The target is a DUF2490 domain-containing protein from Sphingomonas.

Target sequence: MRLPLPLAALAILIPGAAFAKDGEVWTSAGASGSLGGDWRASVDGIARFDGDGLYEWVASGAIGYRLDRHATVWAGYVYKTAYASNAATNEQRVREDLTLDDIARIGPVRIGGRLRGEERWREGRSGLGWRARPMLRLTLPLRKDGPALVAGAEGFFNLGSGAGQRRGYDRIRESIGVQLPLAKAVRLDAGYLRQWTRGAGTIGAATLGLAYKW

Starting minibinder sequence: MEEEFEKVAENLEKIRELIIKAVVAFAKGDPEKFQEAMDELMDAFGELVAAYIEFYKKIEEEEDEEEAEKLYEKFQDELEKELDKLEEELAKKL

Co-folded model of the target and the binder:
């Protein structure tokens, strides 16, 4: 009996603890779905690990409105805690998103993305930090209703200097991975990202996420 | 033409090999090899898109609708073949 892809993916998770000793692992879980009509809701969390353990987590929620089958607008709230030198530093955000799904195609490759604006309040910093985060996503379905290969690129641009931000380009994040349907409402995402931050260099992280869609 | 399709097929095979390499490296807890494979996979994905664009241009030049449909099916068949190979190899290595 062949091991199904979802069970094979779960078998990989056990060695992930050994990987985090010498690398980074970013994990996530989220849920989203309809509130009735075109209204949508989402909640999600991210936990980020390195050799010292959990160094950052992010929790967020949003209410959205579906403009059409390809576009949804969202308003949301984000709370983030980062740990360094035995201290926690908190950050709050309000975010505004336009999500775009399957708005163009290159053969079997579907093009989508997200335009995000954020208003940031960072502990120990004064003023409001305004940030824009455009993101492009390419999806290659490997089977109908099955796995897909996904690549993405996201830029981070500070629109002012509040909250300790340095105006202008801040960061580029690139990713590649697979989306694996585990059940009708549940998807596993597994992959890798690399990120260049102005003045701080690069990081790479393995990524693992679960998405529930009601 | 056939040259354009062969480029697409070569990129699909490369992607399969890189996915296997990445999964094995992750299972062994080897971040450097995992990162190398995934960096190469990002590049390979871009190369696949570029190769498919050239293949698609040739499909658009094909006036025979039935022949054009066969070319689209050829890509789908190749993709399914590579996915089957991926599943088989992962099952053996995991």
């Amino acid at each position: 009996m062949r091991l199904p892809l979802p069970l094979a993916a779960l078998a990989i998770l056990i060695p992930g603890a050994a990987f985090a000793k010498d690398g980074e692992v970013w994990t996530s879980a989220g849920a989203s779905g309809s509130l009735g009509g075109d209204w949508r809701a989402s909640v999600d969390g991210i936990a980020r690990f390195d050799g010292d353990g959990l160094y950052e987590w992010v929790a967020s929620g949003a209410i959205g409105y579906r403009l059409d089958r390809h576009a949804t607008v969202w308003a949301g709230y984000v709370y983030k805690t980062a740990y360094a030198s035995n201290a926690a530093t908190n950050e709050q955000r309000v975010r505004e998103d336009l999500t775009l799904d399957d708005i163009a195609r290159i053969g079997p490759v579907r093009i989508g993305g997200r335009l995000r604006g954020e208003e940031r309040w960072r502990e120990g910093r004064s003023g409001l930090g305004w940030r824009a985060r455009p993101m492009l996503r390419l999806t290659l379905p490997l089977r109908k209703d099955g796995p897909a290969l996904v690549a993405g690129a996201e830029g981070f641009f500070n629109l002012g200097s509040g909250a300790g931000q340095r105006r202008g380009y801040d960061r580029i994040r690139e990713s590649i991975g697979v989306q694996l349907p585990l059940a009708k409402a549940v998807r596993l995402d597994a992959g890798y990202l690399r990120q260049w931050t102005r003045g701080a260099g690069t990081i790479g992280a393995a990524t693992l996420g679960l998405a529930y869609k009601w | 033409m056939e040259e354009e399709f062969e480029k697409v097929a070569e990129n699909l095979e490369k992607i399969r090999e890189l996915i296997i390499k990445a999964v094995v490296a992750f299972a062994k807890g080897d971040p450097e090899k995992f990162q190398e494979a995934m960096d190469e996979l990002m590049d390979a994905f871009g190369e696949l898109v570029a190769a498919y664009i050239e293949f698609y241009k040739k499909i658009e030049e094909e006036e025979d609708e039935e022949e054009a449909e066969k070319l689209y099916e050829k890509f789908q068949d190749e993709l399914e073949k590579e996915l089957d190979k991926l599943e088989e190899e992962l099952a053996k290595k995991l």

All structures and outcomes here are computed rather than measured, and real binding may differ.

## Candidate 1

How does a binder with Phe34 to Tyr and Glu80 to Lys compare in affinity with our baseline, the starting design?

Prediction: It falls far short. In the baseline, Phe34 on helix 2 rests against the target's Phe19, Tyr192 and Ala206, while Glu80 on helix 3 forms a salt bridge with target Arg143. The variant cannot be placed reliably. A buried hydroxyl or repulsion from Arg143 could be responsible.

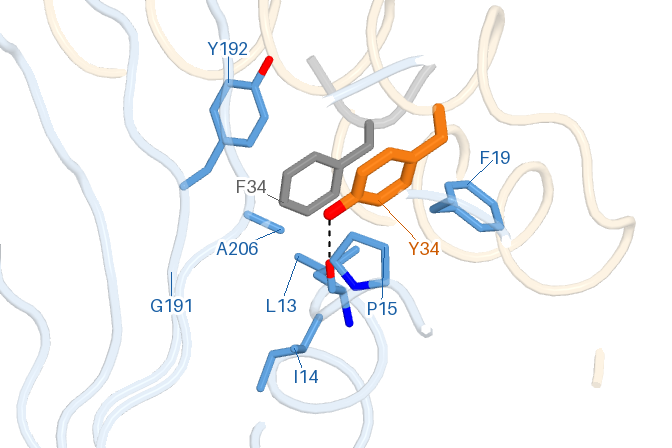
Phe34 to Tyr, with the old side chain gray, the new one orange, and target residues including Phe19, Tyr192 and Ala206 blue. Dashes in these pictures mark polar contacts in a single prediction; the text goes by what most predictions agree on, which may be fewer bonds.

## Candidate 2

Would the Asp39 to Gln variant bind better or worse than the baseline?

Prediction: Far worse. Asp39, on helix 2, hydrogen-bonds to target Tyr192 and pairs with target Arg194. Neutral glutamine cannot form that salt bridge, which may be why no dependable binding arrangement emerges.

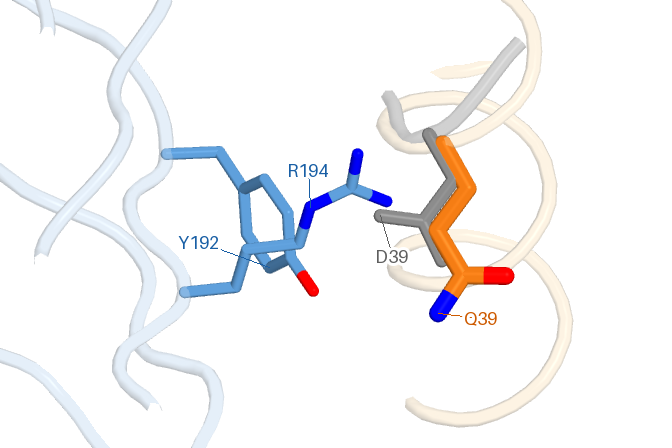
Asp39 to Gln, overlaid on the baseline pose beside target Tyr192 and Arg194.

## Candidate 3

Would changing Ile53 to Leu give us a better binder?

Prediction: No, a much worse one. Both side chains touch target Ile106 from helix 2, but with leucine the binder shifts. Its Asp43 gains a salt bridge to target Arg194, while its Phe26 leaves target Ala206 and its Pro31 leaves target Asp22 and Gly23. Side-chain branching seems to influence how the whole binder sits.

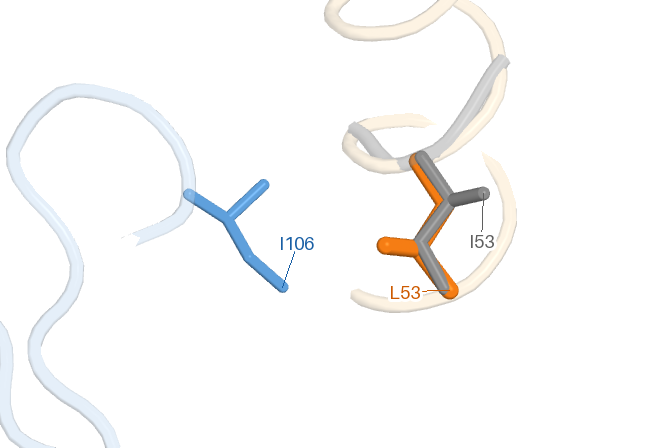
Ile53 to Leu beside target Ile106, with the old binder overlaid on the new pose.

## Candidate 4

How does binding shift, if at all, with Glu80 to Leu?

Prediction: It shifts downward. The salt bridge to target Arg143 disappears, and leucine finds no lasting partner. The binder also moves, taking its Phe26 away from target Phe19 and Ala206. New polar contacts with target Arg194 apparently do not compensate.

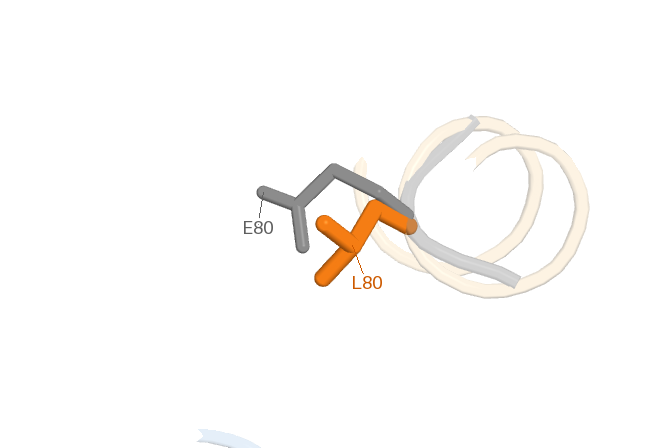
Glu80 to Leu, with the old binder overlaid on the new pose and no target residue near enough to draw.

## Candidate 5

Does combining Phe34 to Ile with Phe45 to Tyr disrupt association with the target?

Prediction: Yes, severely, leaving no trustworthy placement. Phe45, on helix 2, normally lies on the target's Leu138, Leu140, Leu149, Ala151 and Ile176. A hydroxyl probably suits this hydrophobic patch poorly, but the ring at binder position 34 is also lost, so the effects cannot be separated.

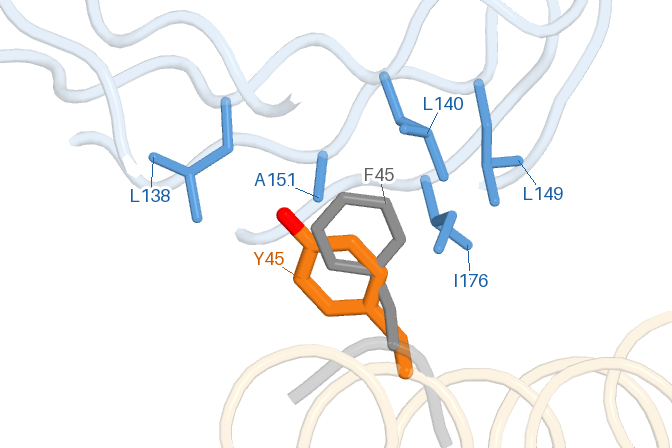
Phe45 to Tyr, overlaid on the baseline pose among target Leu138, Leu140, Leu149, Ala151 and Ile176.

## Candidate 6

Does Gln35 to Ile make this a weaker binder?

Prediction: Yes, far weaker. Gln35 leans on target Tyr192, and with isoleucine the binder's position becomes uncertain. A nonpolar side chain that branches next to the backbone may fit this turn of helix 2 badly.

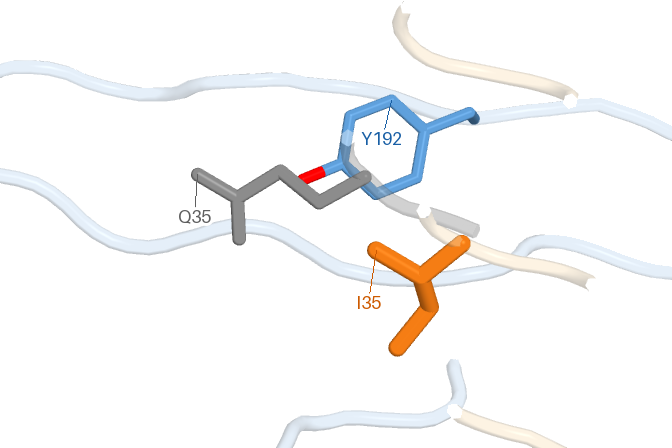
Gln35 to Ile beside target Tyr192.

## Candidate 7

How does Phe34 to Leu, together with Ile53 to Ala, compare with the baseline in affinity?

Prediction: It falls well short, with no reliable docking. The substitutions shrink the side chains facing target Phe19 and Tyr192 at one site and target Ile106 at another. Either loss of hydrophobic surface could explain the large drop.

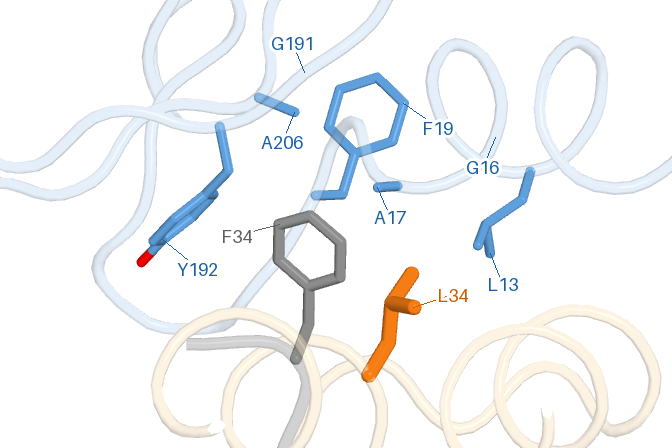
Phe34 to Leu among target residues including Phe19, Tyr192 and Ala206.

## Candidate 8

Would the Tyr56 to Asp variant bind better or worse than the baseline?

Prediction: Far better. This helix 2 position trades a bulky ring for a small acid. Neither holds a consistent contact with the target, so the contacts do not explain the gain. Asp56 is carried forward in the new baseline.

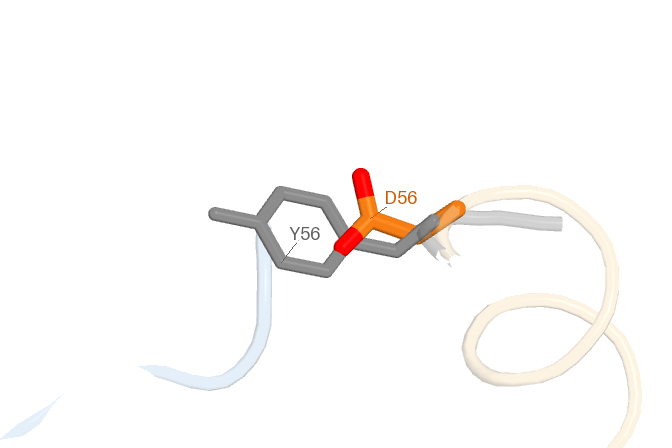
Tyr56 to Asp, with no target residue near enough to draw.

## Candidate 9

Would Pro31 to Ala plus Gln35 to Ser give us a better binder?

Prediction: No, a roughly equivalent one. On helix 2, Ala31 keeps proline's contacts with target Phe19 and Asp22 but misses Gly23, and Ser35 still reaches target Tyr192. These smaller residues appear to preserve enough packing. The baseline stays unchanged.

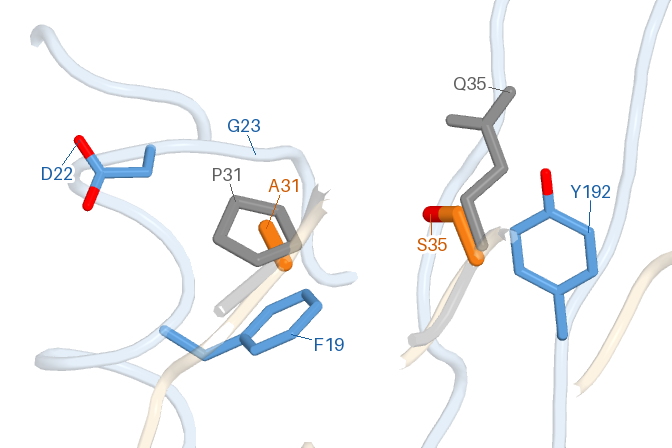
Pro31 to Ala and Gln35 to Ser, with target Phe19, Asp22, Gly23 and Tyr192.

## Candidate 10

Which way does binding move, if at all, with Tyr52 to Arg?

Prediction: Sharply downward. Tyr52, on helix 2, covers Gly107 and Pro108 in a target loop, whereas arginine touches only Pro108. A long, positively charged side chain may be a poor match for this largely nonpolar spot.

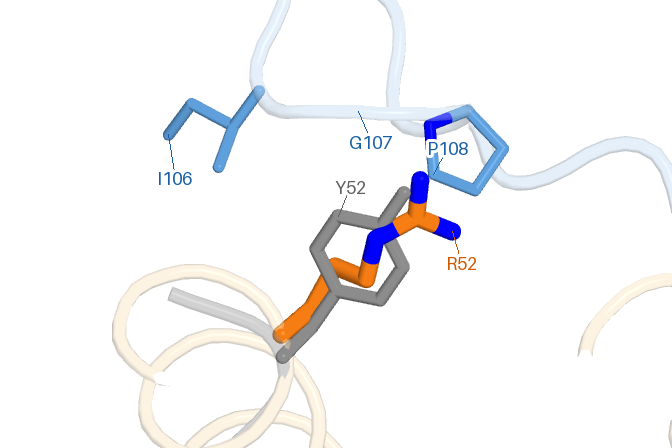
Tyr52 to Arg near target Ile106, Gly107 and Pro108.

## Candidate 11

Does Gln35 to Val disrupt association with the target?

Prediction: Yes, badly. Valine still meets target Tyr192, but the binder's Met38 loses target Ile176, even as its Asp84 gains a salt bridge to target Arg2. Valine is nonpolar and beta-branched like isoleucine, reinforcing the suspicion that position 35 disfavors this chemistry.

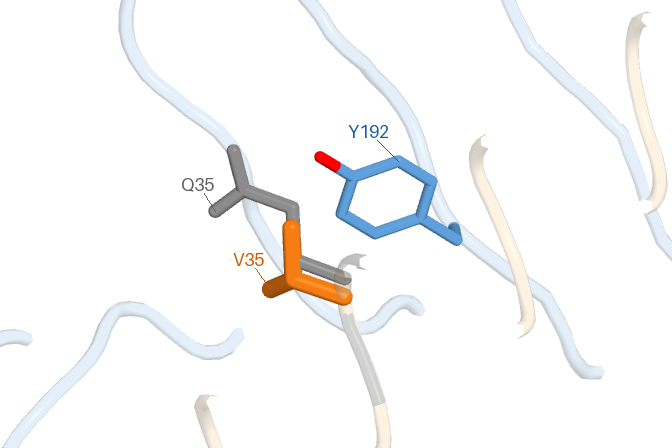
Gln35 to Val beside target Tyr192.

## Candidate 12

Do Ile53 to Trp and Leu79 to Val together weaken the binder?

Prediction: Yes, it is weaker. Trp53 retains the contact with target Ile106, and Val79, on helix 3, retains the one with target Leu142. With the same partners as before, the contacts offer no clear explanation.

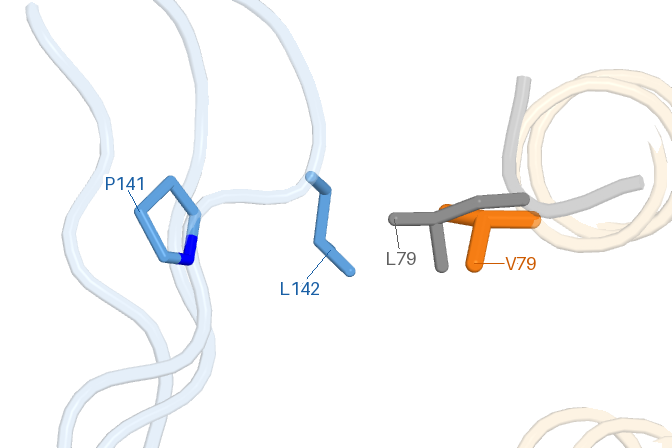
Leu79 to Val beside target Pro141 and Leu142.

## Candidate 13

How does the Leu79 to Glu variant compare with the baseline in affinity?

Prediction: It matches closely. Leucine sits against target Leu142, while glutamate only grazes that residue and its neighbors. The binder's Asp56 gains a hydrogen bond to the backbone of target Gly107, perhaps offsetting the lost packing. The baseline keeps Leu79.

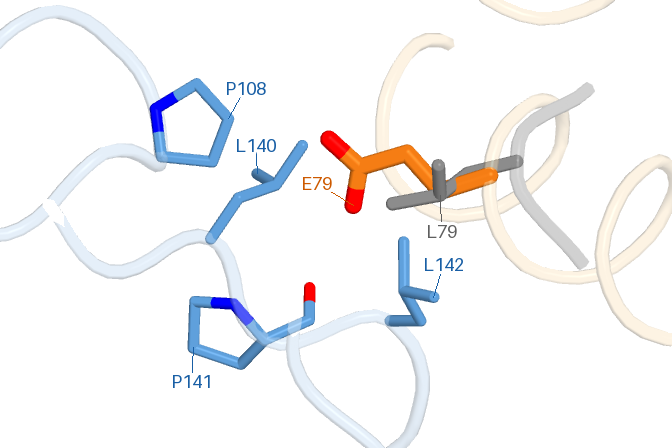
Leu79 to Glu near target Pro108, Leu140, Pro141 and Leu142.

## Candidate 14

Would the Phe34 to Lys variant bind better or worse than the baseline?

Prediction: Far worse, and no convincing complex forms. This candidate isolates position 34, and suggests that the surface formed by target Phe19, Tyr192 and Ala206 suits a nonpolar ring much more than a flexible, charged chain.

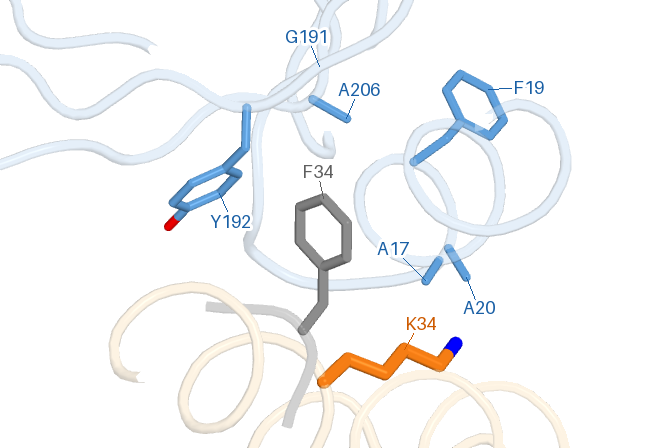
Phe34 to Lys among target residues including Phe19, Tyr192 and Ala206.

## Candidate 15

Would Ile53 to Lys with Glu87 to Asp give us a better binder?

Prediction: No, a far worse one. Lys53 still touches target Ile106, but brings a charge to a hydrophobic partner. On helix 3, the shorter Asp87 loses the salt bridge to target Arg143 and rests against target Arg2. Either change could contribute.

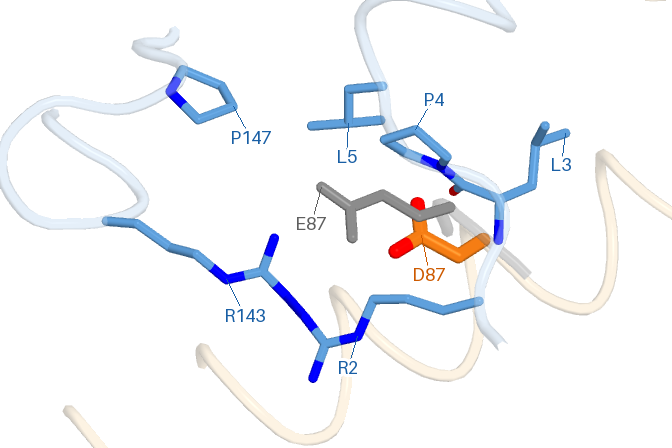
Glu87 to Asp near target residues including Arg2, Leu5 and Arg143.

## Candidate 16

How does binding shift, if at all, with Phe34 to His and Glu80 to Gln?

Prediction: Steeply downward. The binder repositions, and His34 meets target Gly16 and Ala17 instead of Phe19, Tyr192 and Ala206. Neutral Gln80 gives up the salt bridge to target Arg143. The polar ring and the missing charge are both plausible causes.

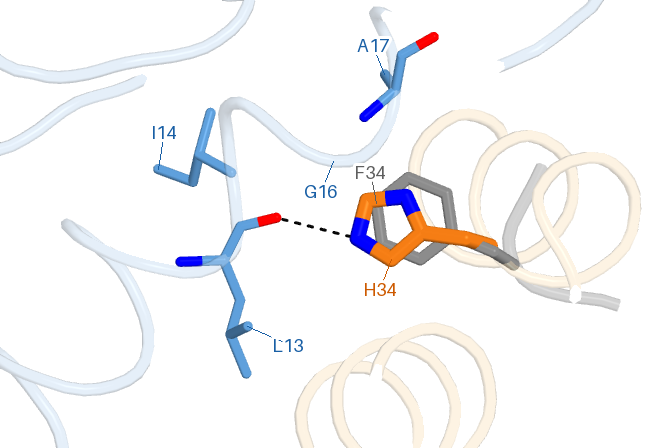
Phe34 to His near target Leu13, Ile14, Gly16 and Ala17, with the old binder overlaid on the new pose.

## Candidate 17

Do Met42 to Tyr and Glu80 to Tyr disrupt association with the target?

Prediction: Yes, heavily, and the binder's placement is unresolved. Met42, on helix 2, ordinarily spans the target's strands at Glu174, Ser175, Ile176, Tyr192 and Arg194. A rigid ring may not follow that surface as methionine does, though the binder also loses its acid at position 80.

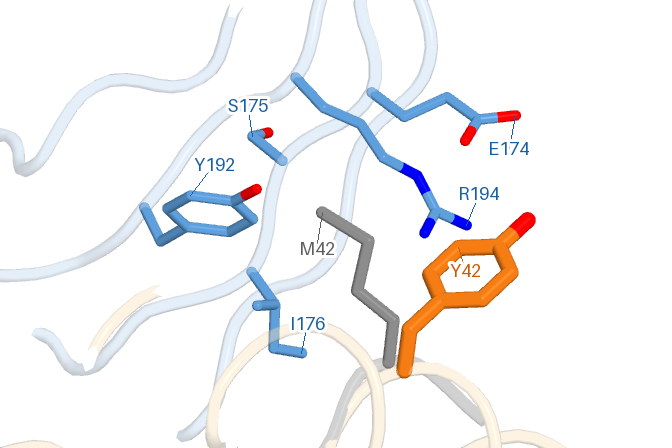
Met42 to Tyr, overlaid on the baseline pose with target Glu174, Ser175, Ile176, Tyr192 and Arg194.

## Candidate 18

Do Gln35 to Asn and Tyr52 to Ala make this a weaker binder?

Prediction: No, it is in fact stronger. Asn35 stays against target Tyr192, while Ala52 gives up target Gly107 and Pro108 and just brushes Ile106. The binder's Asp56 and Gln76 gain hydrogen bonds to the backbones of target Gly107 and Leu142, respectively, although its Glu80 loses the salt bridge to target Arg143. Removing the ring may let the target's loops approach, but neither substitution is tested alone. Both join the baseline.

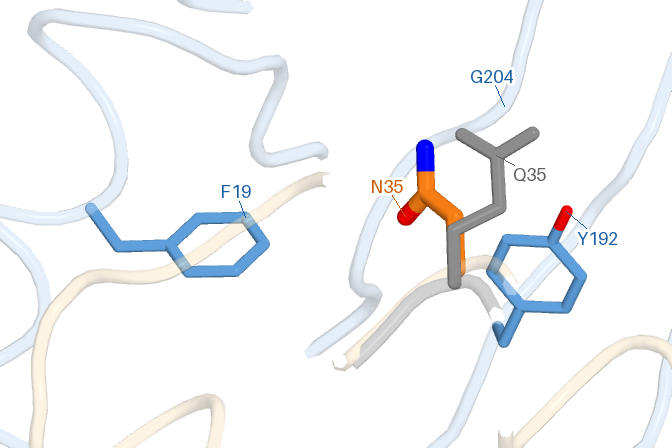
Gln35 to Asn near target Phe19, Tyr192 and Gly204.

## What the target wants

The best design overall is candidate 18, which carries Gln35 to Asn, Tyr52 to Ala and Tyr56 to Asp. It is predicted to bind far better than the start, with a confidently modelled interface.

Final sequence: MEEEFEKVAENLEKIRELIIKAVVAFAKGDPEKFNEAMDELMDAFGELVAAAIEFDKKIEEEEDEEEAEKLYEKFQDELEKELDKLEEELAKKL

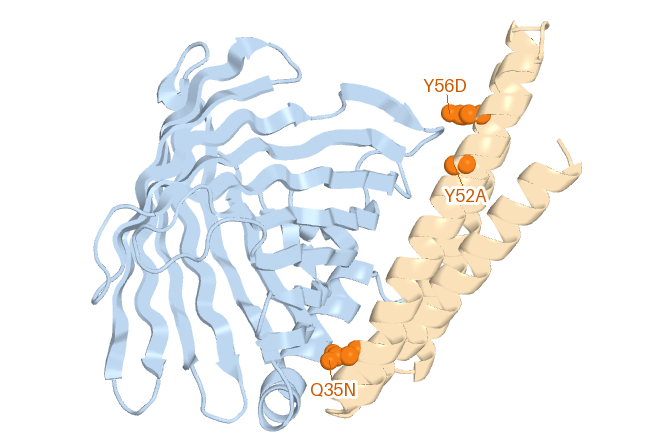
The final complex, with the target pale blue, the binder pale orange and side chains that differ from the start as orange spheres.

The predictions favor a hydrophobic stripe along binder helix 2: Phe34 against target Phe19 and Tyr192, flexible Met42 across the strands, Phe45 on the leucine-rich patch, and Ile53 against target Ile106. Around it, they favor acids facing the target's arginines, with binder Asp39 at Arg194 and binder Glu80, Asp84 and Glu87 near Arg143. Binder position 35 suits a polar residue and position 56 suits aspartate, while alanine works at 52, at least alongside Asn35. Positions 31 and 79 show some tolerance.

The predictions argue against beta-branched hydrophobic residues at binder position 35, arginine at 52, leucine at 80 and neutralizing Asp39. Every candidate that replaces Phe34 or Ile53 also fares worse, though most carry a second substitution, so both are best kept.